# Side-chain requirements of a minibinder for a haloarchaeal HTH protein

The target was a helix-turn-helix (HTH) domain-containing protein from Haloferacaceae, possibly represented by a single domain. Its binding site consisted mainly of strands and loops, with exposed hydrophobic side chains among charged and polar groups.

Target sequence: MTRNRDEEGKFTELTTSESVLKILENSDDPVMTATEIADKLDVSRDTVGRKLAQLAEVDKVGRKEVGARSVVWWIK

Starting 87-residue minibinder: MSEKLKKILEESAKKFIKLLKKNGGKLSASEAEDIVFEELDKKYGIDYEEYVELLKMIVKLAKEEGVKFYPGKDKNAGDFYEALFNQ

In silico complex, binder last:
Amino acid sequence: MTRNRDEEGKFTELTTSESVLKILENSDDPVMTATEIADKLDVSRDTVGRKLAQLAEVDKVGRKEVGARSVVWWIK
Amino acid sequence: MSEKLKKILEESAKKFIKLLKKNGGKLSASEAEDIVFEELDKKYGIDYEEYVELLKMIVKLAKEEGVKFYPGKDKNAGDFYEALFNQ
């Protein structure tokens, strides 16, 4: 869970899904793995993986399998 | 990743681009990916972290050269190349 502060100093919370999208939007890499995102958010890889799957179902991110064991994601 | 492995991956990314240019649309991007990845697996036994880095190199190199792809029709690789390179 990531916390933000608006211009009046009031705390607002980003959902994990919003934080995932922000990581992808700000990345220098064209794609990221769930592990890379999880490391930046300090949350479990499994949590990020579930959020990415949800985002893919609503067409906010794309998903590609790479090799036998890897998946990469990109922002749509 | 070691400098030697990095250069191997860089050369593989260049091979991917060369395969697409040489085949004039007869070879899809997804097919070129399969050729390059299978060759690397056979020669070096690389795993998912190296494949991810190779894919990042491929995307960056293709954008630098302005290469247009025939992405292929498979949902995995074809959708990826269509979304990132073709409009």

Target Pro30, Val31, Val66, Val72 and Trp74 offered nonpolar surface, while target Asp29 and Glu36 supplied negative charge and Lys64 and Lys76 positive charge. The binder met this site with helices 2, 3 and 4.

All substitutions were in the binder, and each mutant was built on and compared with the incumbent, the best design so far. The structures were computed, so every effect on binding is a prediction rather than a measurement.

## 1. E82K/A83F

In binder helix 4, Ala83 lay against target Trp74, while Glu82 made no stable contact. The mutant was predicted to bind better and became the incumbent. Phe83 still met target Trp74, and binder Asp79 gained a salt bridge to target Lys76, although some contacts elsewhere disappeared. Since Lys82 remained unengaged, aromatic packing was the likelier cause.

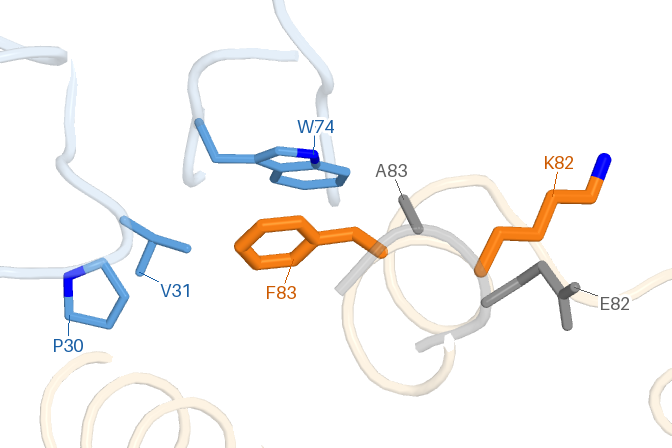
E82K/A83F near target Pro30, Val31 and Trp74, with old side chains gray, new ones orange and target residues blue. Each close-up shows one of several predicted models, with close polar atoms joined by dashes; the text counts only contacts that most of the models share.

## 2. E33L/Y51V/K56R

Binder Glu33 paired with target Lys64, Tyr51 touched target Val66, and Lys56 bridged target Asp29 and Glu36 while lying along Pro30 and Val31. Predicted affinity fell sharply. The binder adopted a different pose, with Leu33 and Val51 against target Val66 and Arg56 retaining only the bridge to target Asp29. The new nonpolar contacts apparently could not replace the lost charge pairs.

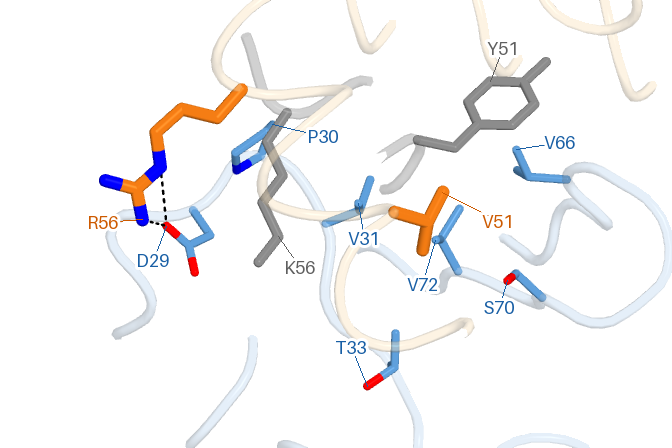
Y51V/K56R with target Asp29, Val66, Ser70 and Val72.

## 3. L55R/V59I/D79N/F83A

Binder Leu55 contacted target Lys64 and Val66, and Val59 met target Pro30. Binder Asp79 and Phe83 both touched target Trp74, with the aspartate also bridging target Lys76. These substitutions were expected to reduce affinity greatly, and no reliable complex emerged. Placing arginine beside a target lysine while removing a salt bridge and an aromatic ring offered several possible causes.

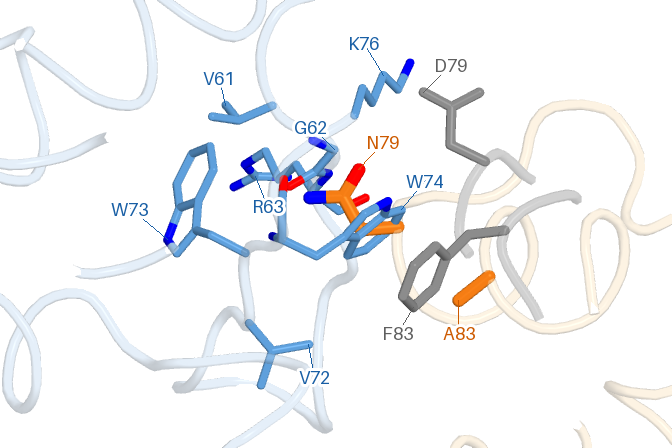
D79N/F83A overlaid on the incumbent's pose, near target Trp74 and Lys76.

## 4. Y48F/E53M/L55V/F83R

Binder Tyr48 touched target Gly67, Glu53 sat near the like-charged target Glu36, Leu55 met target Lys64 and Val66, and Phe83 met target Trp74. The mutant was predicted to bind far worse. Phe48 reached target Arg69 and Ser70, and Met53 removed the charge conflict, but Val55 lost target Lys64 and Arg83 left target Trp74 for Lys76. The lost packing probably outweighed the gains.

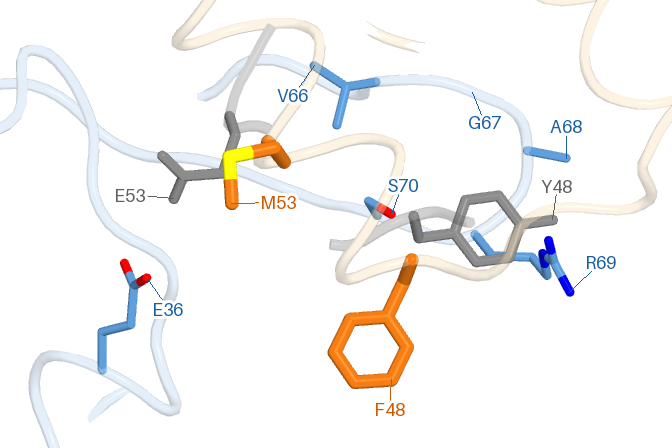
Y48F/E53M with target Glu36, Gly67, Arg69 and Ser70.

## 5. V52R/F83A

Val52, in binder helix 3, nestled among target Thr33, Val66 and Val72, while Phe83 rested on target Trp74. Predicted affinity fell steeply, and the binder could not be placed with confidence. A long, charged arginine probably suited this largely nonpolar patch poorly, although the missing ring may also have mattered.

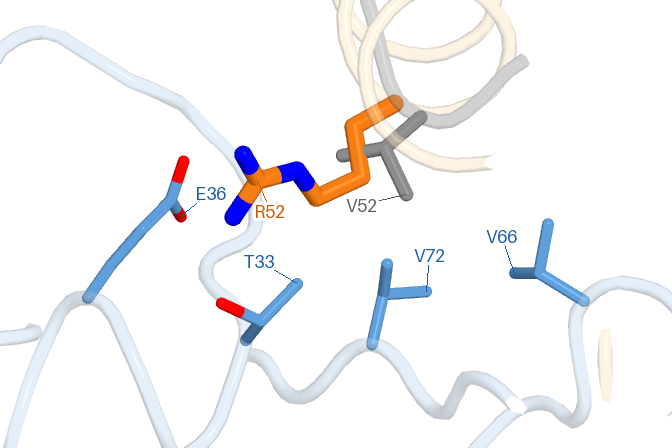
V52R overlaid on the incumbent's pose, near target Thr33, Val66 and Val72.

## 6. Y48R/Y51R/V52M/K60I

Along binder helix 3, Tyr48 touched target Gly67, Tyr51 and Val52 shared target Val66, and Lys60 reached target Pro30. The combination was expected to reduce affinity severely. With no dependable pose, the contacts could not reveal which substitution was responsible.

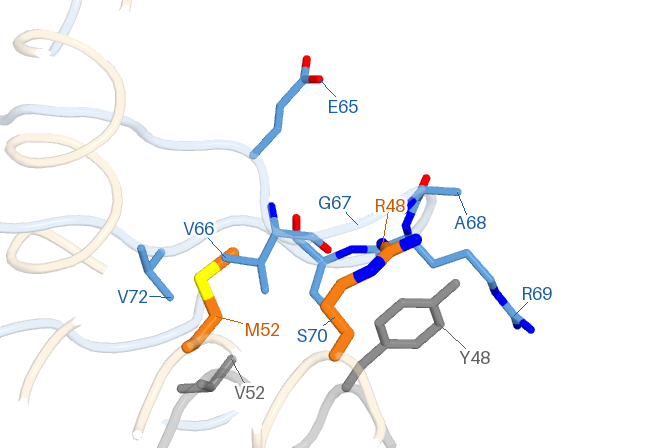
Y48R/V52M overlaid on the incumbent's pose, beside target Val66, Gly67 and Val72.

## 7. N76E/F83S/F85I

Of these binder helix 4 residues, only Phe83 consistently touched the target, at Trp74. The mutant was predicted to bind worse. Glu76 gained a salt bridge to target Arg63 and a hydrogen bond to the target Glu65 backbone, and Ser83 hydrogen-bonded to target Trp74. These additions seemingly fell short of replacing the ring and the lost bridge from binder Asp79 to target Lys76.

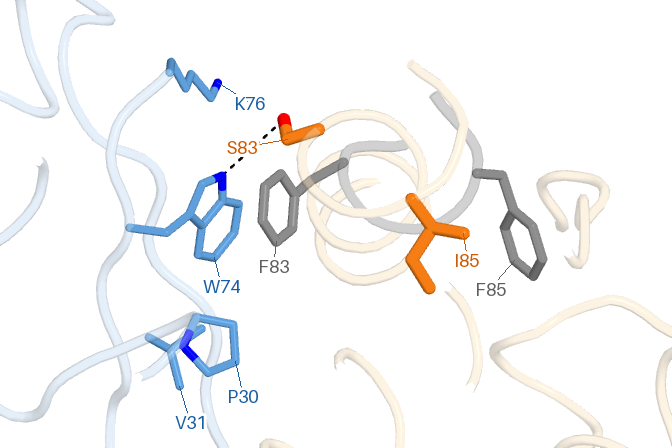
F83S/F85I with target Pro30, Trp74 and Lys76.

## 8. V52M/L55W

Binder Val52 and Leu55, a helical turn apart, both contacted target Val66, with the valine also meeting target Thr33 and Val72 and the leucine target Lys64. Predicted affinity fell markedly, leaving no credible pose. Both replacements were hydrophobic but larger, suggesting limited room against this surface.

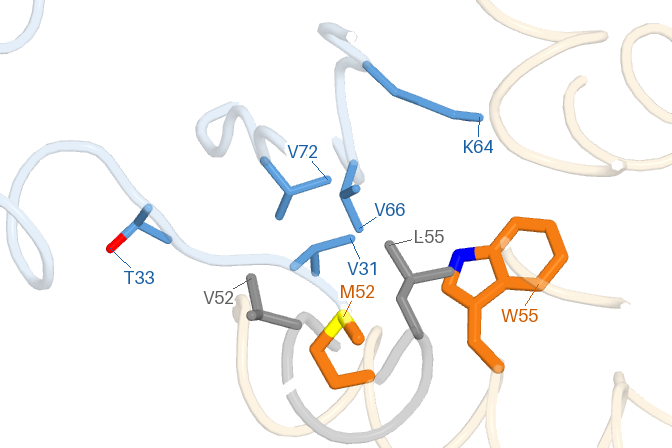
V52M/L55W with target Thr33, Lys64, Val66 and Val72.

## 9. E33S/K56Y

Binder Glu33 formed a salt bridge with target Lys64, as Lys56 did with target Asp29 and Glu36. The mutant was predicted to bind much worse, and its placement was uncertain. As in mutant 2, changing these positions together probably sacrificed charge pairs that helped orient the binder.

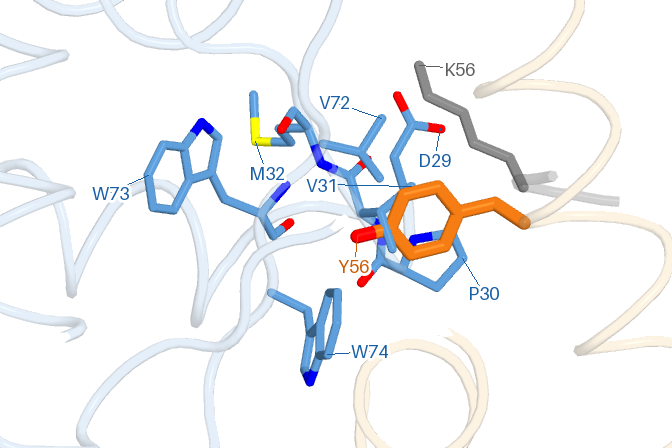
K56Y overlaid on the incumbent's pose, near target Asp29, Pro30 and Val31.

## 10. Y48T/Y51K/F69L

Binder Tyr48 and Tyr51 leaned on target Gly67 and Val66, respectively, while Phe69, in a binder loop, had no lasting target contact. Predicted affinity rose, making this mutant the incumbent. In a shifted pose, Thr48 and Lys51 both hydrogen-bonded to target Ser70, and binder Lys51 and Asp41 bonded to the target Ala68 backbone. Binder Val52 exchanged target Thr33 and Val72 for Val31. Slimmer polar side chains plausibly matched the target loop's exposed polar groups better than the tyrosines had.

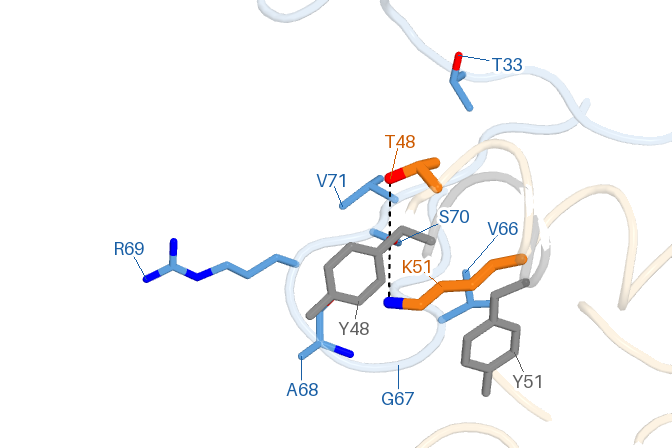
Y48T/Y51K with target Thr33, Val66, Ala68 and Ser70.

## 11. F37L/D41E/I46L/E49K

In binder helix 2, Phe37 touched target Val66 and Asp41 bonded to the target Ala68 backbone. Binder Ile46 and Glu49 had no steady partners. The substitutions were expected to enhance affinity and were carried forward in a new incumbent.

Leu37 and Glu41 preserved the earlier contacts, the latter adding target Gly67, while Leu46 stayed unengaged. Lys49 formed salt bridges with target Asp29 and Glu36 and a hydrogen bond to the target Val31 backbone. This charge reversal beside an acidic patch was the likeliest contributor, though it was never tested alone.

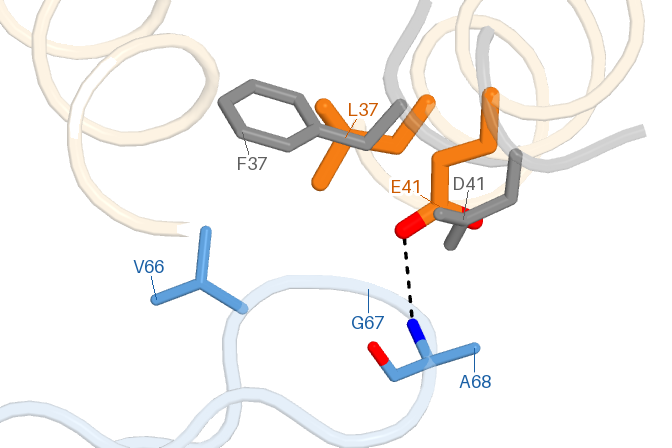
F37L/D41E with target Val66, Gly67 and Ala68.

## 12. E41D/K51E/K56L/F83Y

Binder Glu41 and Lys51 held the target backbone around Ala68, Lys56 paired with target Asp29, and Phe83 now covered target Pro30, Val31 and Trp74. Predicted affinity fell. Asp41 gained a bridge to target Arg69 and Tyr83 a hydrogen bond to the target Pro30 backbone. However, the backbone bonds around target Ala68 vanished, as did the bridges from binder positions 49 and 56 to target Asp29, and these losses probably dominated.

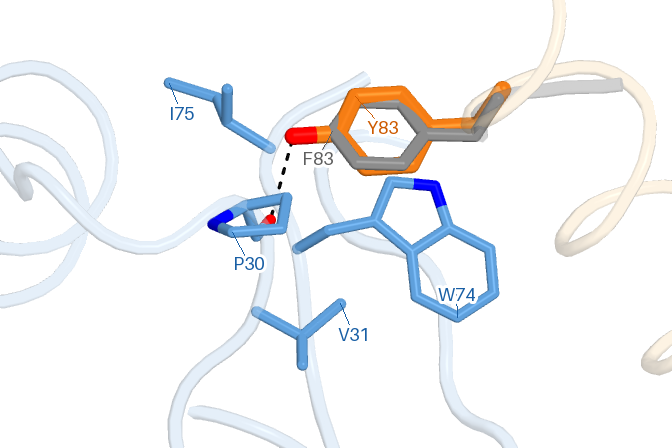
F83Y with target Pro30, Val31 and Trp74.

## 13. T48S/K56R/F83V/Q87L

Binder Thr48 contacted target Thr33 and Ser70, Lys56 bridged target Asp29, Phe83 covered the target Trp74 patch, and Gln87 grazed target Pro30. The mutant was predicted to bind far worse. Ser48 kept its hydrogen bond, Arg56 kept its bridge, and Leu87 settled against target Pro30. Reduced packing at binder positions 48 and 83, along with the separation of binder Lys49 from target Asp29 and Val31, may have explained the decline.

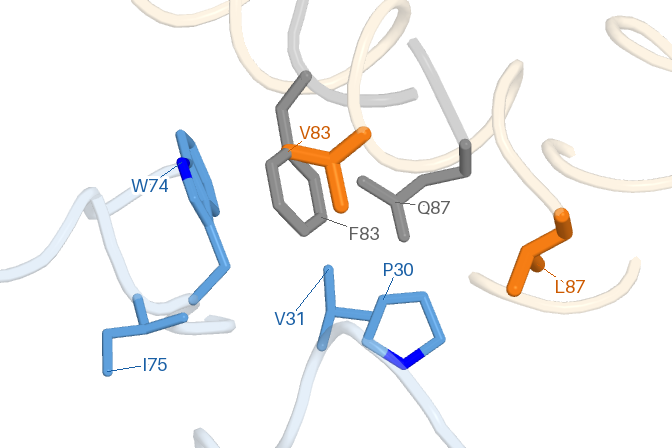
F83V/Q87L with target Pro30, Val31 and Trp74.

## 14. D79P/F83D

In binder helix 4, Asp79 paired with target Lys76, and Phe83 lay across target Pro30, Val31 and Trp74. This pair of substitutions was expected to reduce affinity drastically, and no trustworthy pose resulted. Proline may have distorted the helix, while aspartate would have brought charge to a nonpolar patch.

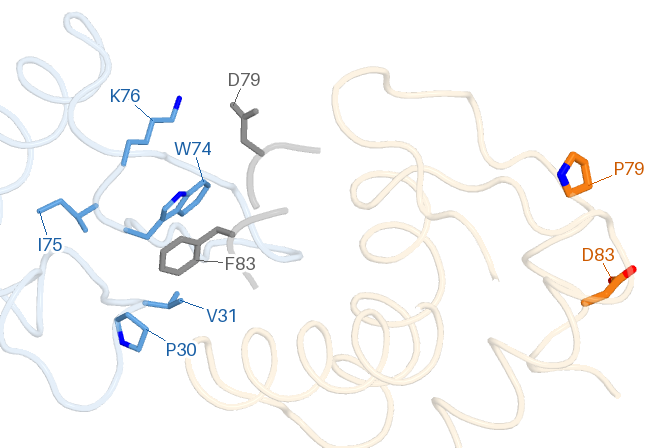
D79P/F83D overlaid on the incumbent's pose, near target Pro30, Trp74 and Lys76.

## 15. L37N/T48H/F83L

Binder Leu37 touched target Val66, Thr48 bonded to target Ser70, and Phe83 occupied the target Trp74 patch. Predicted affinity fell heavily, with the binding geometry unresolved. Polarity at position 37, bulk at 48 and loss of the ring at 83 were all plausible causes.

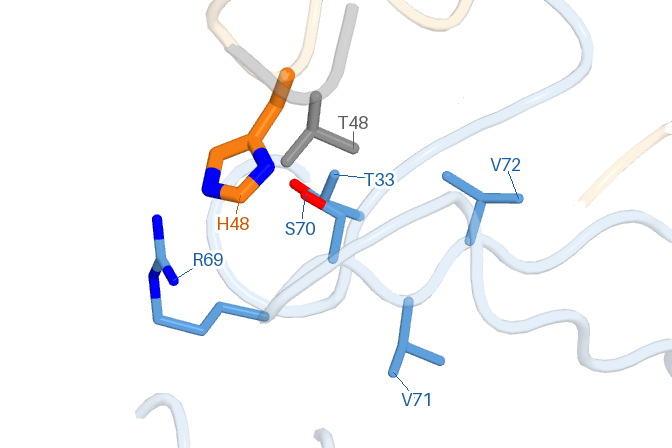
T48H overlaid on the incumbent's pose, beside target Thr33 and Ser70.

## 16. K56W/F83V

Binder Lys56 bridged target Asp29, while Phe83 contacted target Pro30, Val31 and Trp74. The mutant was predicted to bind much worse. Trp56 found no stable partner, and Val83 no longer reached target Val31. Losing both a charge pair and hydrophobic coverage probably accounted for the result.

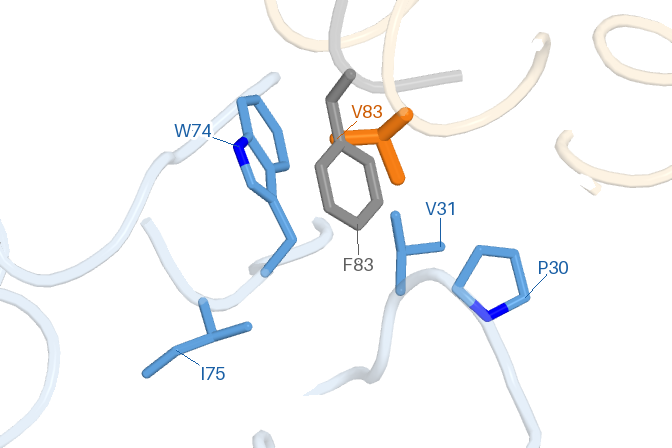
F83V with target Pro30, Val31 and Trp74.

## Requirements of the site

Mutant 11 was the best design overall and was predicted to bind far better than the starting minibinder. It combined E82K/A83F, Y48T/Y51K/F69L and F37L/D41E/I46L/E49K.

Final sequence: MSEKLKKILEESAKKFIKLLKKNGGKLSASEAEDIVLEELEKKYGLDTKEKVELLKMIVKLAKEEGVKLYPGKDKNAGDFYKFLFNQ

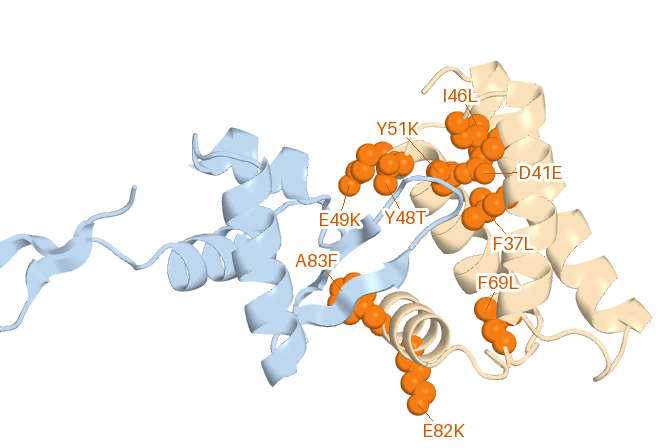
The final complex, with the target pale blue, the binder pale orange and side chains differing from the start shown as orange spheres.

The final interface was modelled with confidence, although individual preferences remained inferences because substitutions always came in groups. The predictions favored phenylalanine at binder positions 80 and 83 over target Val31 and Trp74. They also favored moderately sized aliphatic residues, with binder Leu37 and Leu55 against target Val66 and binder Val52 against target Val31.

Around this core, the preferred side chains were polar and complementary. Binder Glu41, Thr48 and Lys51 hydrogen-bonded to the target loop from Val66 to Ser70. Binder Lys49 and Lys56 met the acidic patch around target Asp29, while binder Glu33 and Asp79 paired with target Lys64 and Lys76, respectively.

The predictions disfavored combinations that put bulk or charge at binder positions 52 and 55, replaced Phe83 or Lys56, or introduced proline into helix 4.